# Editing an antibody against a Burkholderia DUF2528 protein

The target, a DUF2528 family protein from Burkholderia or possibly one domain of it: MKKIYELTYADGYRMKVEIDHSIMTDEQLHEINSFWGGAASRAARDGVLNAVLMMFCTTFMDACIEFMDPVAAFDKGDIEGWPPISGTHGIRVVDFEPFDFEPENVDVREVM

The starting antibody Fv: VH: EVQLQQSGAELVKPGASVKLSCKASGYTSTRVYIHWVKQRPGRGLEWIGRINLNSGSTKYNEKFKSKATLTVDKPSSTAYMQLSSLTSEDSAVYYCARTEFLKTVKLEYWGQGTTLTVSS VL: QAVVTQESALTTSPGETVTLTCRSSTGAVTGAHLANWVQEKPDHLFTGLIGGTSNRVPGVPARFSGSLIGNKAALTITGAQTEDEAIYFCALHSDGIFVFGGGTKLTVL

The antibody's heavy (HC) and light (LC) chains are each numbered sequentially, and residues without a chain label are the target's. The site runs along helical residues from Glu27 to Phe35 and includes loops around Gly37 and Glu80. HC Phe101 lies against Glu31, Ile32, Phe35 and Gly81, while the LC gathers around Ser34.

Every structure and binding effect described here is a computed prediction, not a measurement. Each step edits the incumbent, the best design so far, and is compared with it.

## 1. HC Thr104Ile

What happens when this CDR-H3 threonine, which hydrogen-bonds to Glu27 and through its backbone to Glu31, becomes isoleucine?

The modelled interface improves, and the edit is kept. Isoleucine retains the backbone bond and rests against Glu27 and Gln28, probably covering their carbon stems. LC Ser54 takes up hydrogen bonding to Glu27, though LC Asp95 loses its hold on Gly37 and Gly38.

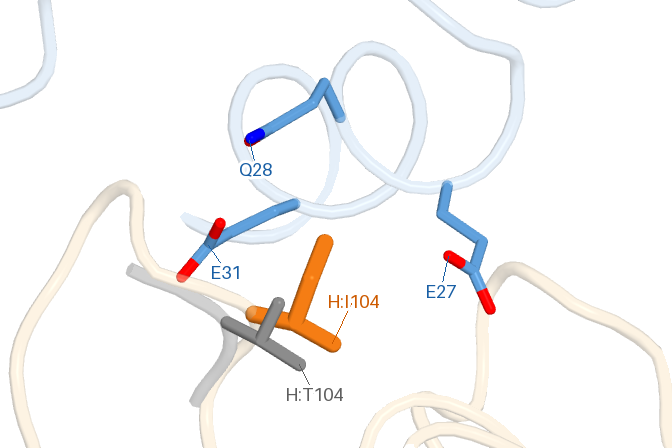
HC Thr104Ile near Glu27, Gln28 and Glu31, with the old side chain gray, the new one orange and target residues blue. Only one of the repeated predictions is pictured each time, with dashes for its possible hydrogen bonds; a bond that most other predictions lack is treated as absent in the text.

## 2. HC Ile104Arg

How does arginine fare in place of the isoleucine lying against Glu27 and Gln28?

The calculation strongly disfavors it and finds no reliable binding arrangement. The nearby glutamates might seem to invite a positive charge, but arginine may be too long and polar for this spot.

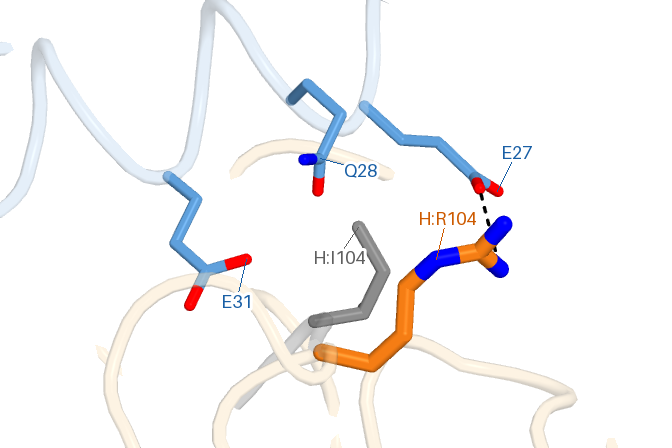
HC Ile104Arg with Glu27, Gln28 and Glu31.

## 3. HC Leu102Lys/Ile104Leu

In CDR-H3, HC Leu102 contacts Pro83 and His89, HC Ile104 contacts Glu27 and Gln28, and both backbones bond to Glu31. What if both change?

This variant is far less likely to bind, by the model, and its placement is uncertain. Burying lysine's charge against a proline could be costly, but the change in shape at HC 104 may also contribute.

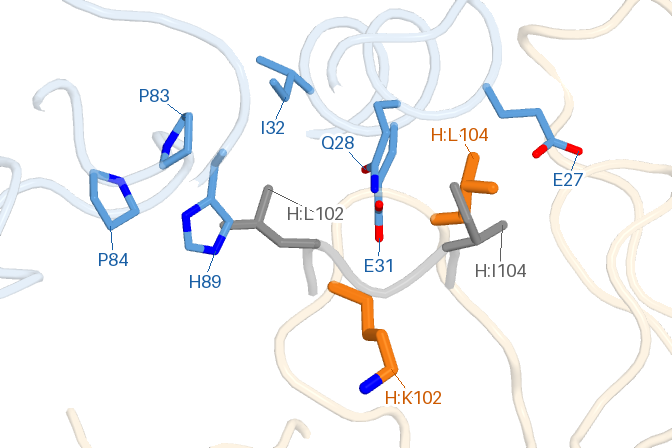
HC Leu102Lys/Ile104Leu, overlaid on the incumbent's pose, near Glu27, Glu31, Pro83 and His89.

## 4. LC Asp95Tyr

This CDR-L3 aspartate now only grazes Gly38. What does tyrosine do here?

The predicted effect is strongly negative, with no dependable complex. So faint a contact does not explain the loss, although a bulky ring might crowd the target's glycine loop.

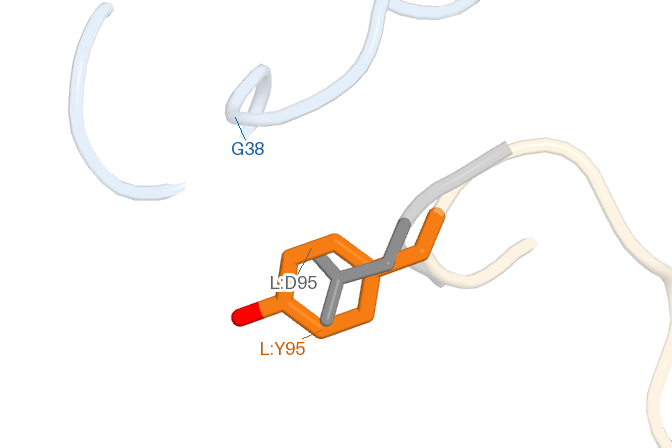
LC Asp95Tyr beside Gly38.

## 5. HC Glu100Ile and LC Gly52Ala

HC Glu100 in CDR-H3 brushes Glu31, and LC Gly52 in CDR-L2 brushes Glu27. How does the design respond to nonpolar side chains at both?

The pair is expected to reduce affinity sharply, and the model cannot settle on a pose. The sparse contacts offer no explanation, but either residue might help shape its own loop.

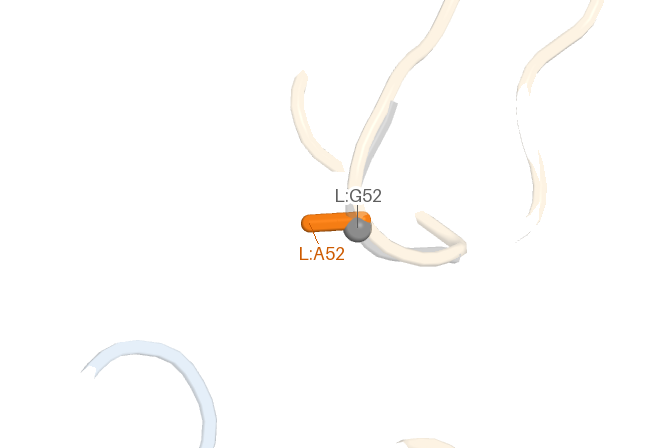
LC Gly52Ala, overlaid on the incumbent's pose, with no target residue close enough to draw.

## 6. LC Gly31Asp/Asn55Gln

What comes of enlarging LC Gly31 in CDR-L1, which skims His30, and LC Asn55 in CDR-L2, which skims Glu27?

The calculation heavily disfavors the pair and yields no trustworthy docking. Added negative charge could be unwelcome near this acidic helix, though the contacts do not reveal which edit is responsible.

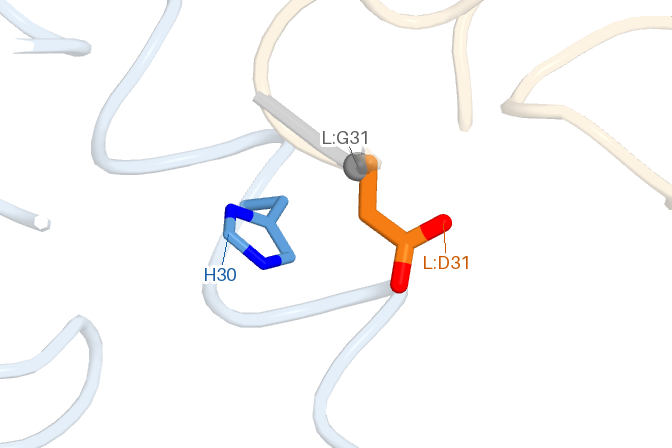
LC Gly31Asp, overlaid on the incumbent's pose, beside His30.

## 7. HC Val105Leu and LC Ser94Thr

HC Val105 in CDR-H3 touches Glu31 and bonds to it through the backbone, while LC Ser94 in CDR-L3 has no lasting target contact. What does a little more bulk at each do?

The predicted effect is positive, and both edits carry forward. Their own contacts are unchanged. Elsewhere, LC His93 gains a hydrogen bond to Ser34, LC Ala32 meets His30 and LC Asp95 returns to Gly37. LC Ala32 and LC Leu34 let go of Ser34, and LC Ser54 releases Glu27. The benefit may come from loops resettling, and neither edit can be credited alone.

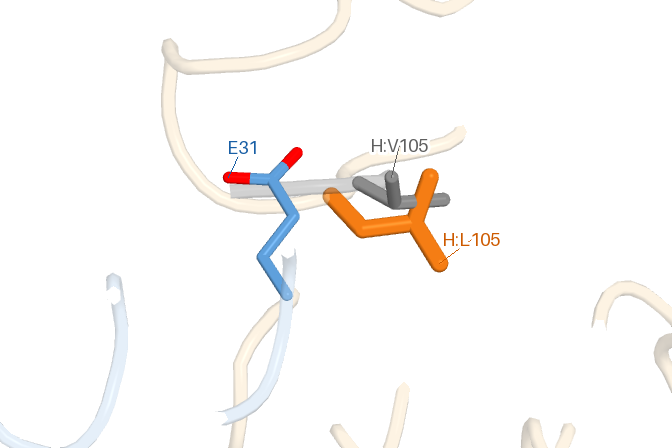
HC Val105Leu beside Glu31.

## 8. HC Arg31Tyr and LC Ala32Val

HC Arg31 in CDR-H1 only just reaches Pro84 and His89, and LC Ala32 in CDR-L1 rests on His30. How do tyrosine and valine compare?

Together they are expected to enhance affinity, and both join the incumbent. The tyrosine lies against Gly77 and Pro84. The valine meets Ala39 and Ala40 and bonds through its backbone to Ser34. LC Asp95 also gains a backbone bond to Ser34, while LC His93 loses its bond there and HC Leu102 leaves Ile32. Both new side chains plausibly suit these small, nonpolar neighbors, but their contributions cannot be separated.

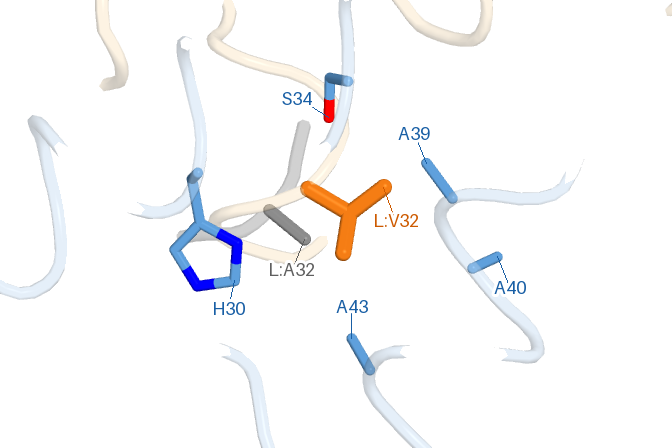
LC Ala32Val with His30, Ser34, Ala39, Ala40 and Ala43.

## 9. HC Ile104Val and LC Gly52Thr

What follows from shortening HC Ile104, which covers Glu27 and Gln28, while adding a side chain at LC Gly52, on the fringe of Glu27?

The modelled interface deteriorates greatly. Valine keeps the backbone bond to Glu31 but loses Glu27 and Gln28, and the threonine now presses against Glu27. Farther off, HC Tyr31 leaves Gly77 and HC Leu102 trades His89 for Ile32. Lost packing, crowding by threonine, or both could be the cause.

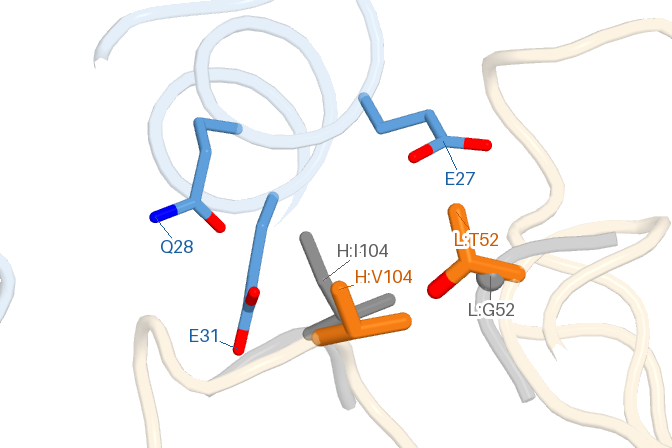
HC Ile104Val and LC Gly52Thr with Glu27, Gln28 and Glu31.

## 10. LC His93Phe

Does it matter which ring this CDR-L3 position presents to Ser34?

The prediction is essentially unchanged, so histidine stays. Phenylalanine keeps the Ser34 contact and also reaches Phe35. Either ring seems to fill the space adequately.

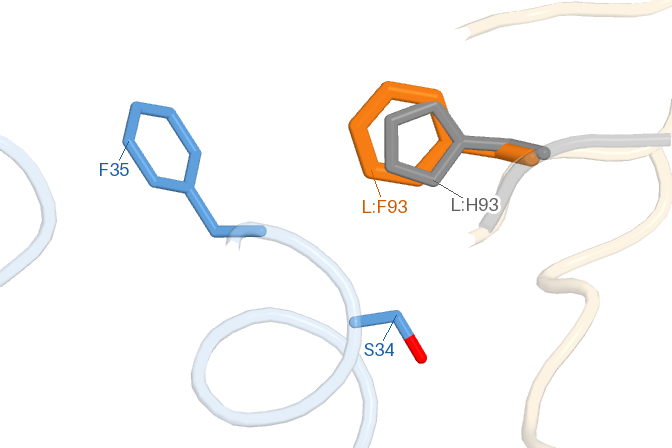
LC His93Phe with Ser34 and Phe35.

## 11. HC Ser57Asn

This CDR-H2 serine hydrogen-bonds to Glu80. What changes with asparagine?

The modelled interface is about as good as before, and serine is retained. Asparagine leans on Glu80 without the hydrogen bond, suggesting that the bond adds little or that the new contact offsets it.

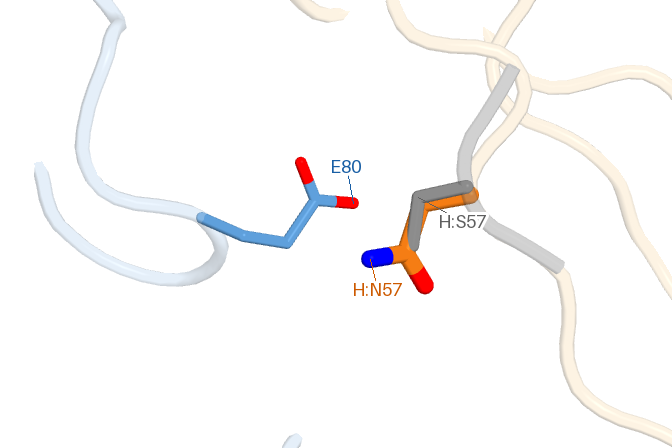
HC Ser57Asn beside Glu80.

## 12. HC Leu102Tyr and LC Asp95Leu

HC Leu102 contacts Pro83 and His89, with backbone bonds to Gln28 and Glu31. LC Asp95 now touches Gly37 and bonds to the backbones of Ser34, Gly38 and Ala39. What if both are replaced?

Binding becomes much less likely, by the model, and no convincing pose emerges. Leucine's side chain cannot accept hydrogen bonds as aspartate's does, and tyrosine may overfill the space by Pro83. Either could account for the result.

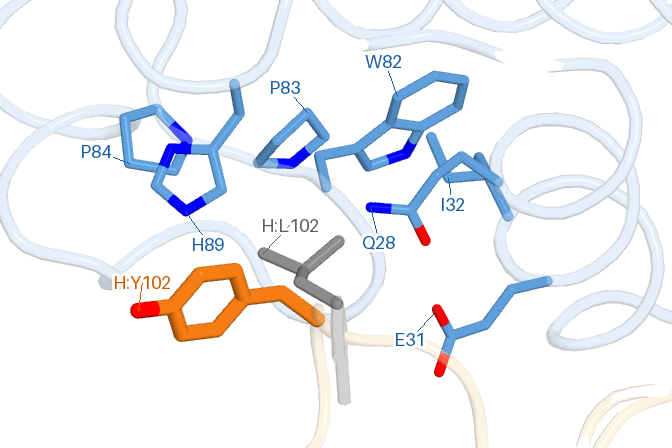
HC Leu102Tyr, overlaid on the incumbent's pose, near Gln28, Glu31, Pro83 and His89.

## 13. LC Val32Lys/Thr94Pro

LC Val32 sits against Ala39 and Ala40 with a backbone bond to Ser34, while LC Thr94 lightly touches Ser34 and Ala39. How do lysine and proline perform?

A large drop in affinity is predicted. Lysine rests on His30 and gives up valine's contacts, while proline stays peripheral. Despite gains at Glu80 and Ala40 by other residues, the HC loses contacts with Gln28 and Gly77. Lysine probably suits the alanine patch poorly, though proline could also distort CDR-L3.

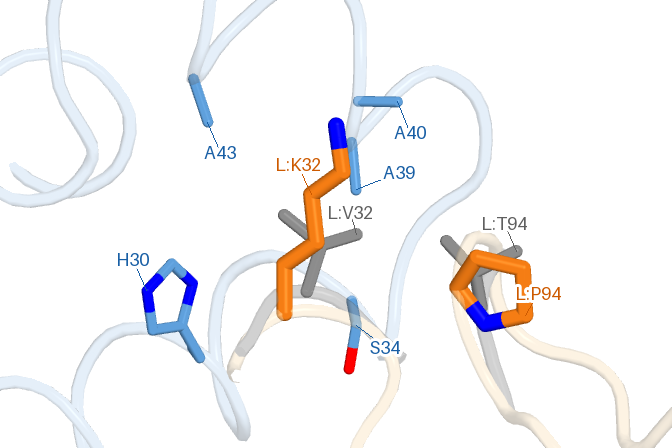
LC Val32Lys/Thr94Pro with His30, Ser34, Ala39, Ala40 and Ala43.

## 14. HC Leu102Phe and LC Asp95Thr

What about phenylalanine for the leucine by Pro83 and His89, with threonine for the aspartate bonded to Gly38 and Ala39?

The calculation disfavors this by a wide margin and cannot place the antibody reliably. The ring may be too large, or the short, uncharged threonine may be unable to reproduce aspartate's bonds.

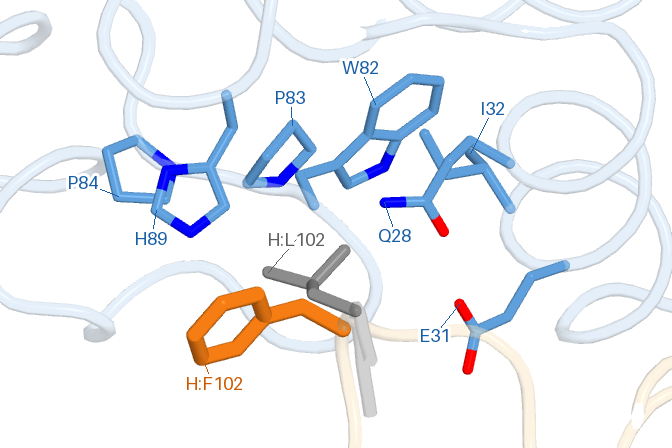
HC Leu102Phe, overlaid on the incumbent's pose, near Gln28, Glu31, Pro83 and His89.

## What does this target want from a binder?

The best design comes from step 8 and carries HC Arg31Tyr/Thr104Ile/Val105Leu and LC Ala32Val/Ser94Thr. The calculation favors it greatly over the start and models its interface with confidence.

Its sequence: VH: EVQLQQSGAELVKPGASVKLSCKASGYTSTYVYIHWVKQRPGRGLEWIGRINLNSGSTKYNEKFKSKATLTVDKPSSTAYMQLSSLTSEDSAVYYCARTEFLKILKLEYWGQGTTLTVSS VL: QAVVTQESALTTSPGETVTLTCRSSTGAVTGVHLANWVQEKPDHLFTGLIGGTSNRVPGVPARFSGSLIGNKAALTITGAQTEDEAIYFCALHTDGIFVFGGGTKLTVL

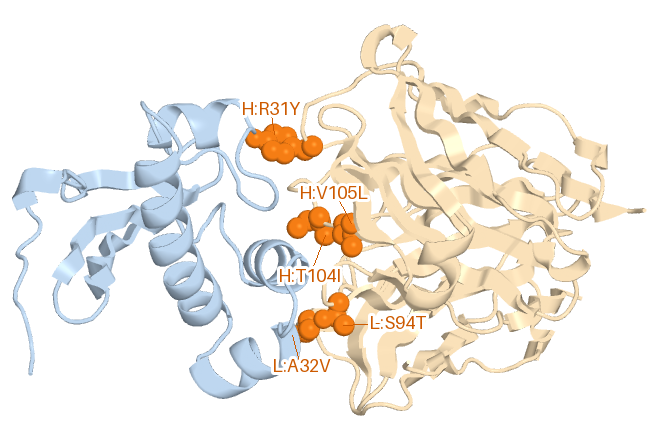
The final complex, with the target pale blue, the antibody pale orange and side chains that differ from the start as orange spheres.

The predictions favor a nonpolar CDR-H3 whose backbone bonds to Glu31, despite the acidic surroundings. HC Phe101, never varied, spans Glu31, Ile32, Phe35, Gly81 and Trp82. Leucine at HC 102 meets Pro83 and His89, and isoleucine at HC 104 covers Glu27 and Gln28.

On the flanks, they favor HC Tyr31 against Gly77 and Pro84 together with LC Val32 against Ala39 and Ala40, and a short hydrogen-bond acceptor, aspartate, at LC 95. HC Leu105 and LC Thr94 help as a pair. LC 93 accepts histidine or phenylalanine, and HC 57 serine or asparagine.

The clearest edits to avoid are arginine at HC 104 and tyrosine at LC 95. Replacing HC Leu102, LC Gly31 or LC Gly52, or putting lysine at LC 32, also looks risky, although each is tested only alongside another edit.